The target is a bacterial DsrE family protein: MEPVRKILIILSTAEREKAMAGLMFAKNTHENHVFDDVRVVLFGPIERLLSEDKEIRDLGAEVFKVTAHPMACKEFAEEVAVSDALKSLGCEIDQVGGIISECIRNGYVPLVF

The starting minibinder is: SASPKDKLRQDLEALNIDFDDVDDLTDDQANAIRFALEYGPEAIAKLEFLTEEQAEKLIDFFR

Co-folded model of the target and the binder:
Amino acid sequence: MEPVRKILIILSTAEREKAMAGLMFAKNTHENHVFDDVRVVLFGPIERLLSEDKEIRDLGAEVFKVTAHPMACKEFAEEVAVSDALKSLGCEIDQVGGIISECIRNGYVPLVF
Amino acid sequence: SASPKDKLRQDLEALNIDFDDVDDLTDDQANAIRFALEYGPEAIAKLEFLTEEQAEKLIDFFR
Repeated sequence: MEPVRKILIILSTAEREKAMAGLMFAKNTHENHVFDDVRVVLFGPIERLLSEDKEIRDLGAEVFKVTAHPMACKEFAEEVAVSDALKSLGCEIDQVGGIISECIRNGYVPLVF
Repeated sequence: SASPKDKLRQDLEALNIDFDDVDDLTDDQANAIRFALEYGPEAIAKLEFLTEEQAEKLIDFFR
């Protein structure tokens, strides 16, 4: 059995504490080189939480700068009018279902927050 | 209920930034400026919908 080398953190939650846990895990595992790659995908109410909560947004911005290819779901970003805002923080805005599936097929272990 | 443009107007007034044409912005654009003002010139430079003059007005706040 091969060791886990890559993780995909899927942030969906509307709950502040879950968002903090997921973002901190992405930050800490990246900084400590726990895995070969850490990716973050925003897929759900988290995109509204980022628009409303500066502390979560600040942590998100920090994580987006250091992780590979951060992405946010286009539909949710458009619903809350933050597409350009998330792009300015370094996220690609696109449909994310295919990307999540492709990551899993390429050996990323998904973690959902 | 404060719209994204209303919130931007409040932020600009609080920061004493002279930025014209808020009424011409979309809500998405207003939110993008609000976020960029929190993170500084690099974030502002990524806002492709701003004219060079508009971007300079925002960036001048940070000099």

All structures here are computed models of target and binder, and every binding outcome is a prediction drawn from them, not a measurement.

Q: Binder Asp28 lies against target Ala81, Ser83 and Asp84, hydrogen bonding to the backbone of the last two, while binder Phe49 touches Asp84. What does D28Y+F49H do to binding?

A: It weakens predicted binding, and the model cannot place the binder reliably. Losing the aspartate's hydrogen bonds may be responsible, but the trial does not separate the swaps.

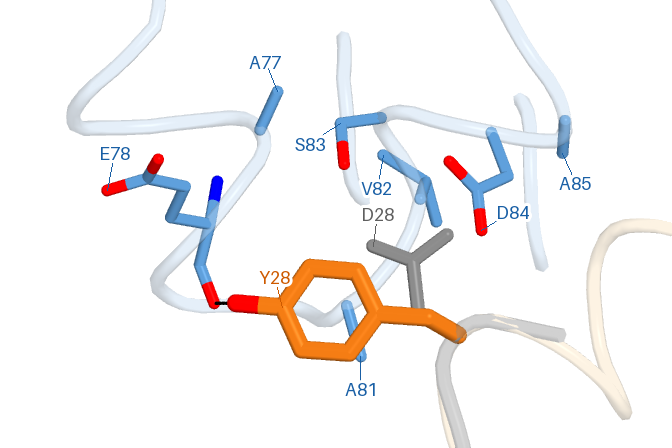
D28Y near target Ala81, Ser83 and Asp84, with the old side chain gray, the new one orange and target residues blue. Dashes in these pictures mark polar contacts in a single prediction; only those that persist from model to model count as bonds in the text.

Q: Binder Tyr39 touches target Arg57, Ala61 and Leu89 and hydrogen bonds to Asp58. With Y39I, how would the binder fare against the parent sequence, the best design so far?

A: Likely on par, so the swap is not kept. Isoleucine meets target Ser88 and Leu89, and binder Arg34 gains a hydrogen bond to the backbone of target Ser51, perhaps offsetting the lost contacts.

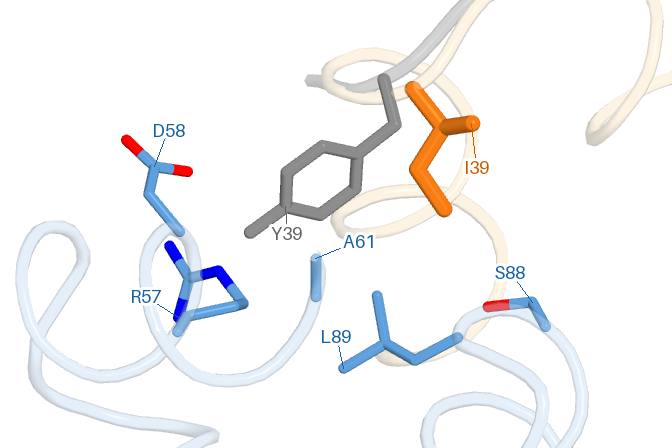
Y39I among target Arg57, Asp58, Ala61, Ser88 and Leu89.

Q: Binder Glu38 forms a salt bridge with target Arg57 but sits near Asp58, and binder Lys46 touches target Ser88. Does E38D+K46R retain, exceed or fall short of the parent sequence's binding?

A: It is predicted to exceed it, and both swaps are carried forward. The shorter Asp38 keeps the bridge, touches target Lys54 and avoids the like charge of Asp58. Arg46 spans target Lys87, Ser88 and Gly90 and hydrogen bonds to the Ser88 backbone. Either change could explain the gain.

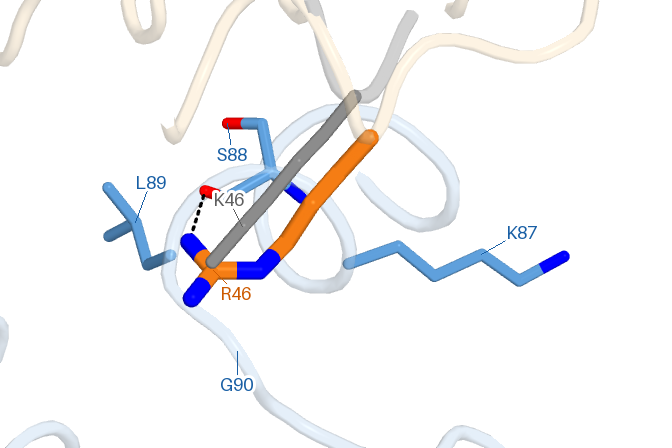
K46R beside target Lys87, Ser88, Leu89 and Gly90.

Q: Ala43, in the binder's third helix, rests against target Ser88. Does A43Q make the binder stick better?

A: No, predicted binding is worse. Glutamine only grazes Ser88, and binder Arg46 loses packing against target Ser88 and Gly90. A longer side chain probably fits poorly at this close approach.

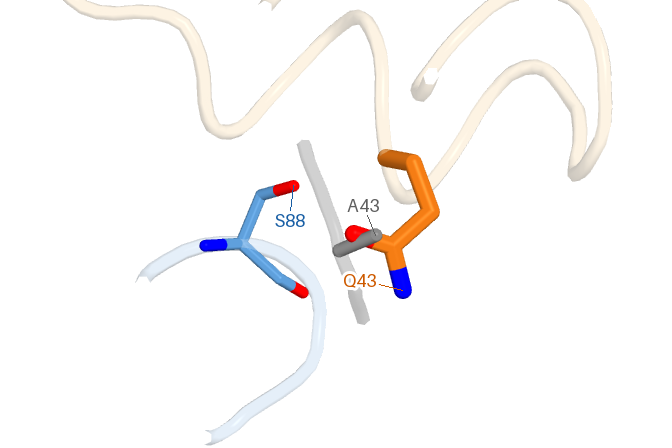
A43Q next to target Ser88.

Q: Binder Arg46 contacts target Lys87, Ser88 and Gly90. What does R46P do to binding?

A: It weakens binding in the model. Proline makes no lasting target contact, and binder Ala43 and Leu47 lose target Ser88. It cannot donate arginine's hydrogen bond and may also distort the third helix.

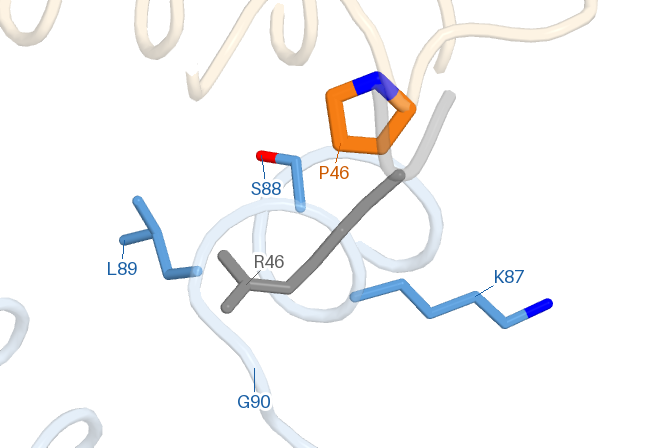
R46P with target Lys87 through Gly90.

Q: Asp27, in the binder's second helix, just brushes target Ala81. Were the binder to carry D27W, how would it fare?

A: Likely on par with the parent sequence, which stays. Tryptophan also just brushes Ala81, suggesting that this position is too peripheral for bulk to matter.

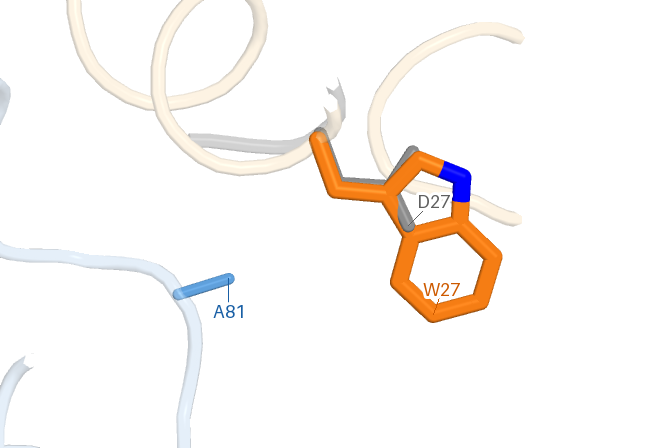
D27W near target Ala81.

Q: Phe49, in a binder loop, leans against target Asp84. Does F49N retain, exceed or fall short of the parent sequence's binding?

A: It is predicted to fall short. Asparagine hydrogen bonds to Asp84, but binder Asp28 loses its bond to the target Ser83 backbone and binder Leu47 leaves target Ser88. The polar contact apparently cannot replace the ring's packing.

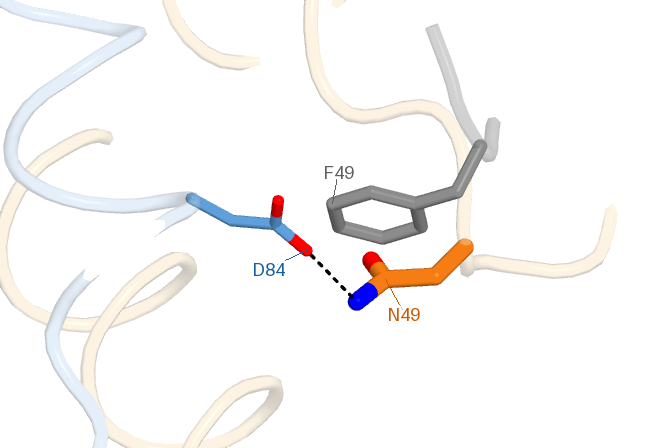
F49N beside target Asp84.

Q: Binder Asp28 nestles against target Ala81 through Asp84, bonding to the Ser83 and Asp84 backbone. Does D28M improve the grip?

A: No, predicted binding is far worse, with no dependable placement. Methionine removes a like charge near target Asp84, but the carboxylate's ability to accept backbone hydrogen bonds probably matters much more.

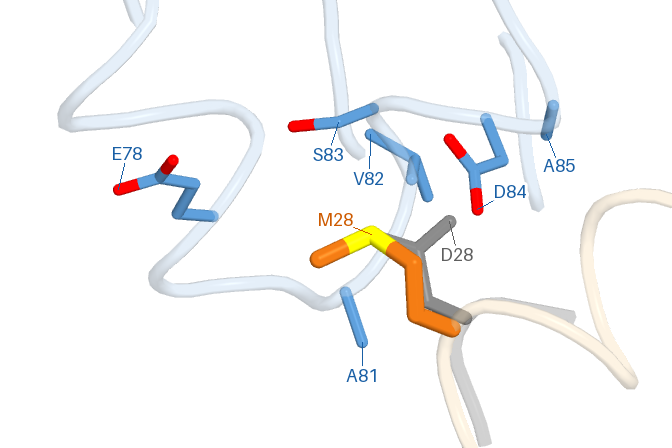
D28M with target Glu78 and Ala81 through Ala85.

Q: Phe35, in the binder's second helix, touches target Ser51, Arg57, Ala85 and Leu89. What does F35V do to binding?

A: It strengthens predicted binding and joins the parent sequence. Valine keeps all those partners except Ser51. Binder Leu47 gains target Asp84, although binder Asp28 loses contacts with target Val82 and Ser83. A smaller hydrophobic group may let the helices settle together more comfortably.

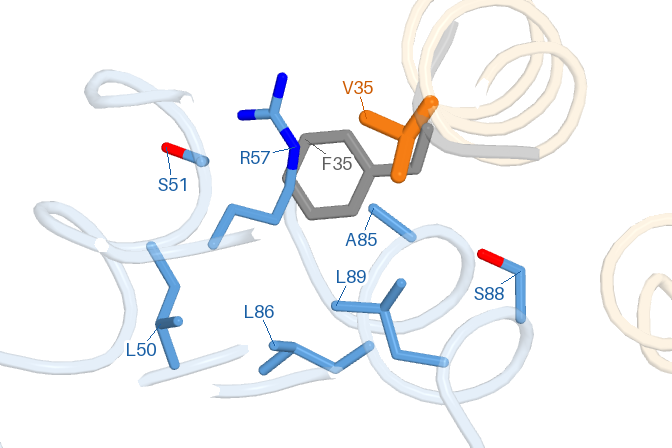
F35V among target Ser51, Arg57, Ala85 and Leu89.

Q: Binder Asp38 touches target Lys54 and pairs with Arg57, while binder Ala43 meets target Ser88. How would D38Q+A43Y fare?

A: Likely far worse than the parent sequence. Glutamine trades the salt bridge for a hydrogen bond. Tyrosine reaches target Ser88 and Leu89, but binder Val35, Tyr39 and Arg46 each lose some packing. Lost charge, added bulk or both could be responsible.

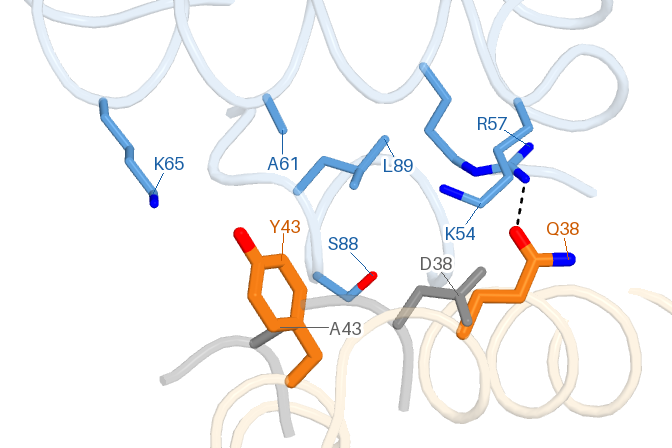
D38Q+A43Y with target Lys54, Arg57, Ser88 and Leu89.

Q: Binder Ala32 sits against target Asp84 and Ala85, and binder Arg46 bonds to the target Ser88 backbone. Does A32D+R46P retain, exceed or fall short of the parent sequence's binding?

A: It falls far short in the prediction, and no trustworthy complex emerges. Proline is already unfavorable alone in an earlier trial, and an aspartate facing target Asp84 may add repulsion.

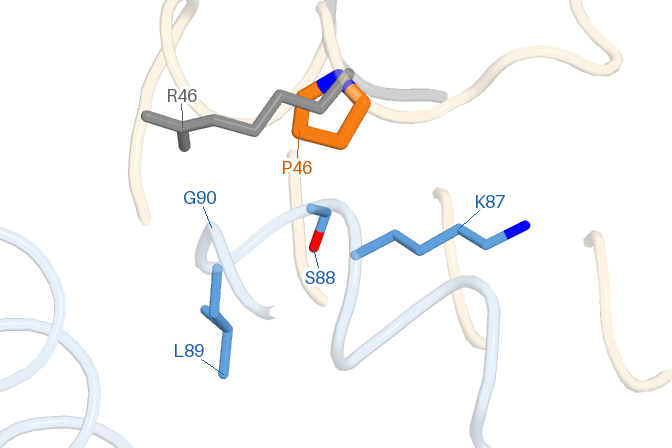
R46P laid onto the earlier design's pose, beside target Lys87 through Gly90.

Q: Binder Ala32 faces target Asp84 and Ala85, and binder Asp38 engages target Lys54 and Arg57. Does A32E+D38F make the binder stick better?

A: No, expected binding is far worse, and the binder's position becomes uncertain. The pair puts an acid near target Asp84 and removes the salt bridge, and either might do the damage.

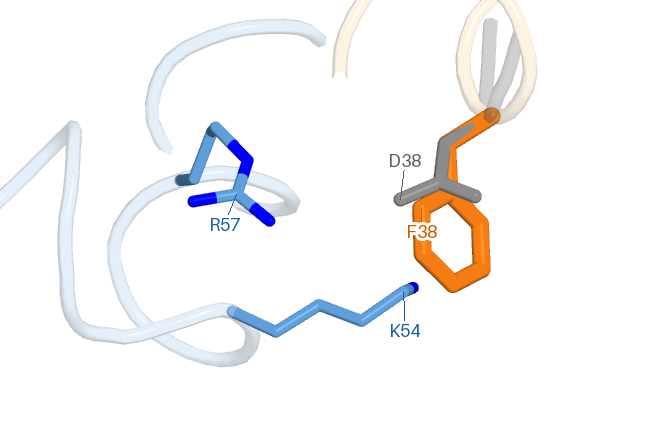
D38F laid onto the earlier design's pose, near target Lys54 and Arg57.

Q: Binder Arg46 lies along target Lys87, Ser88 and Gly90. What does R46K do to binding?

A: It weakens modelled binding. Lysine finds no stable partner, binder Ala32 and Val35 lose target Ala85, and binder Lys7 pairs with target Glu52. The binder seems to shift, so arginine's backbone hydrogen bond may help hold this parent sequence in place.

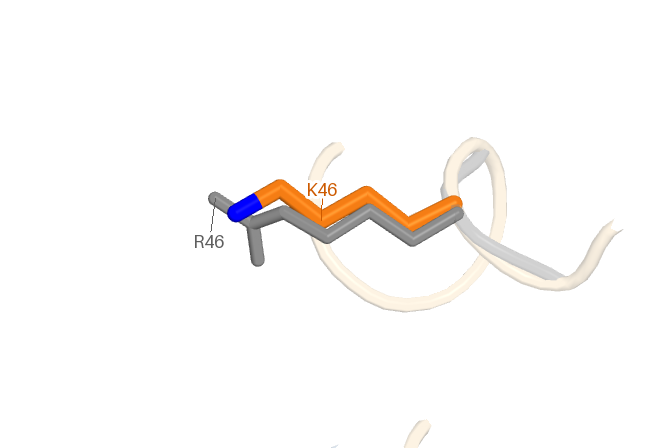
R46K with the old binder laid onto the new pose and no target residue close enough to draw.

Q: Binder Asp38 meets target Lys54 and Arg57, and Leu47, in a binder loop, touches target Asp84 and Ser88. How would a binder carrying D38E+L47I fare?

A: Likely far worse than the parent sequence. Glutamate keeps the salt bridge but loses Lys54 and approaches the negative target Asp58, while isoleucine only skims Ser88. Both swaps preserve chemical character, so reach or shape probably matters at one or both positions.

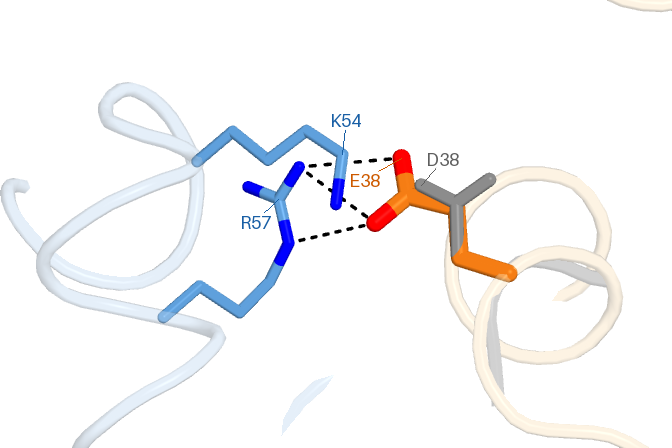
D38E beside target Lys54 and Arg57.

Q: Binder Leu47 rests on target Asp84 and Ser88. Does L47A retain, exceed or fall short of the parent sequence's binding?

A: It is predicted to fall far short. Alanine scarcely reaches Ser88, and binder Ala32 and Ala43 lose target Ala85 and Ser88, respectively. Leucine's length appears to support the surrounding packing.

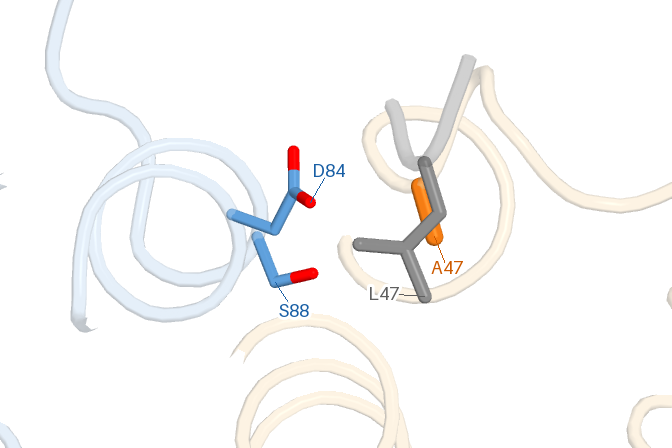
L47A with target Asp84 and Ser88.

Q: Binder Ala43 sits against target Ser88. Does A43E help the binder hold on?

A: No, computed binding is far worse. Glutamate makes no consistent target contact, binder Ala32 and Val35 lose target Ala85, and Val35 also loses target Leu89. As with glutamine, the longer polar side chain probably unseats the binder.

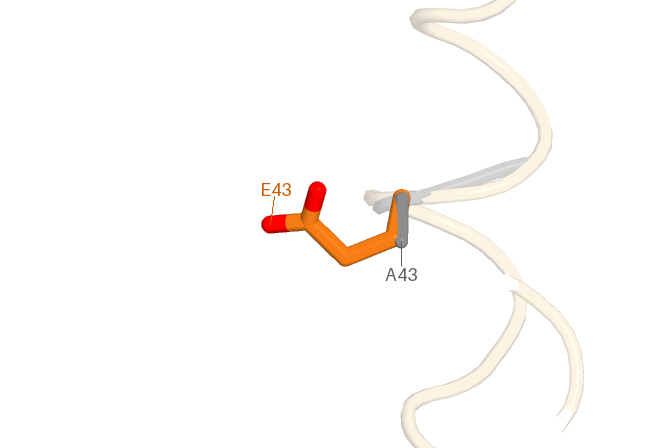
A43E with the old binder laid onto the new pose and no target residue near enough to show.

Q: Ala32, in the binder's second helix, presses against target Asp84 and Ala85. What does A32G do to binding?

A: It greatly strengthens predicted binding and is carried forward. Glycine only lightly contacts target Asp84, Ala85 and Ser88, but binder Asp28 regains target Val82 and hydrogen bonds to both the backbone and side chain of Ser83. Although glycine usually costs helix stability, removing the methyl group may let Asp28 seat more closely.

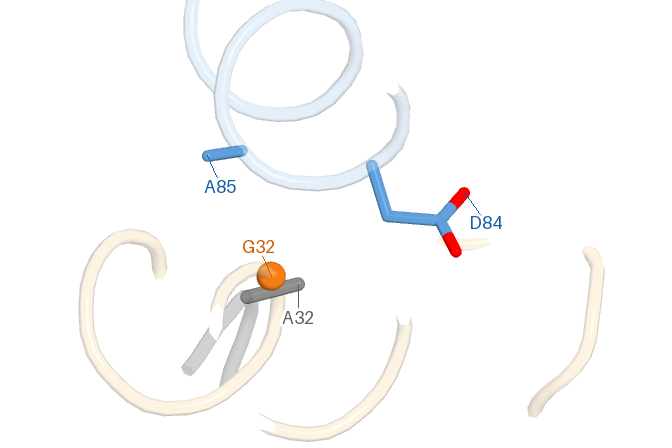
A32G facing target Asp84 and Ala85.

Q: With Gly32 in the binder, Arg46 still touches target Lys87, Ser88 and Gly90 and bonds to the Ser88 backbone. How would R46K fare now?

A: Likely on par with the parent sequence, so arginine stays. Lysine lacks the hydrogen bond but this time keeps the packing. Firmer seating around binder Asp28 may make that bond dispensable.

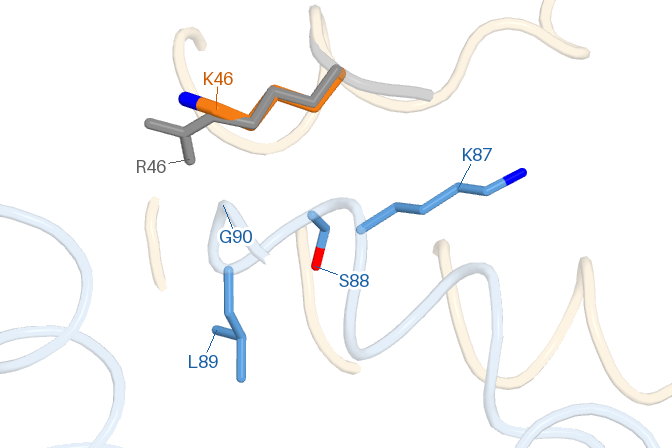
R46K alongside target Lys87, Ser88, Leu89 and Gly90.

The best design overall carries A32G+F35V+E38D+K46R. It is predicted to bind far better than the start, and its interface is modelled with confidence.

Its sequence is: SASPKDKLRQDLEALNIDFDDVDDLTDDQANGIRVALDYGPEAIARLEFLTEEQAEKLIDFFR

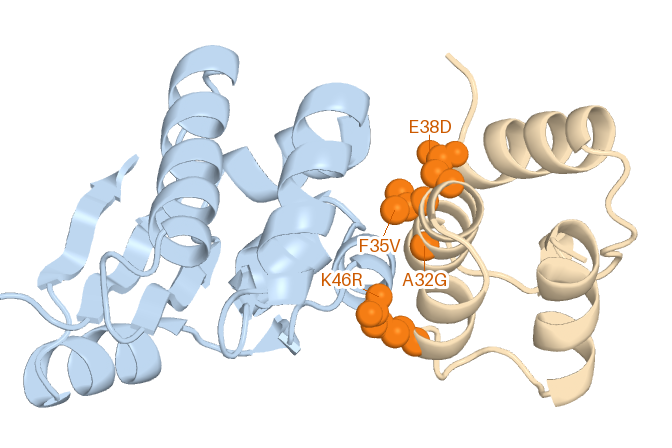
The whole final complex, with the target pale blue, the binder pale orange and the side chains that differ from the start as orange spheres.

Q: What does this target want from a binder?

A: The predictions favor a close fit along target Ala81 through Gly90, supported by contacts around target Arg57. On the binder's second helix, they favor Asp28 to hydrogen bond with target Ser83 and Asp84, glycine at 32 to leave room, and a compact valine at 35 against target Arg57, Ala85 and Leu89. Binder Asp38 pairs with target Arg57 while avoiding Asp58, though no trial changes it alone. Binder position 39 accepts tyrosine or isoleucine, and position 27 seems to matter little.

Further along the binder, the models prefer a small alanine at 43 against target Ser88, with the larger hydrophobic Leu47 and Phe49 covering target Asp84. Arginine is the safer choice at binder position 46, since lysine matches it only once Gly32 is present.

The binder changes that the predictions disfavor are methionine at 28, long polar side chains at 43, proline at 46, alanine at 47 and asparagine at 49. Acids at 32 and uncharged residues at 38 also look risky, although they appear only in combined swaps.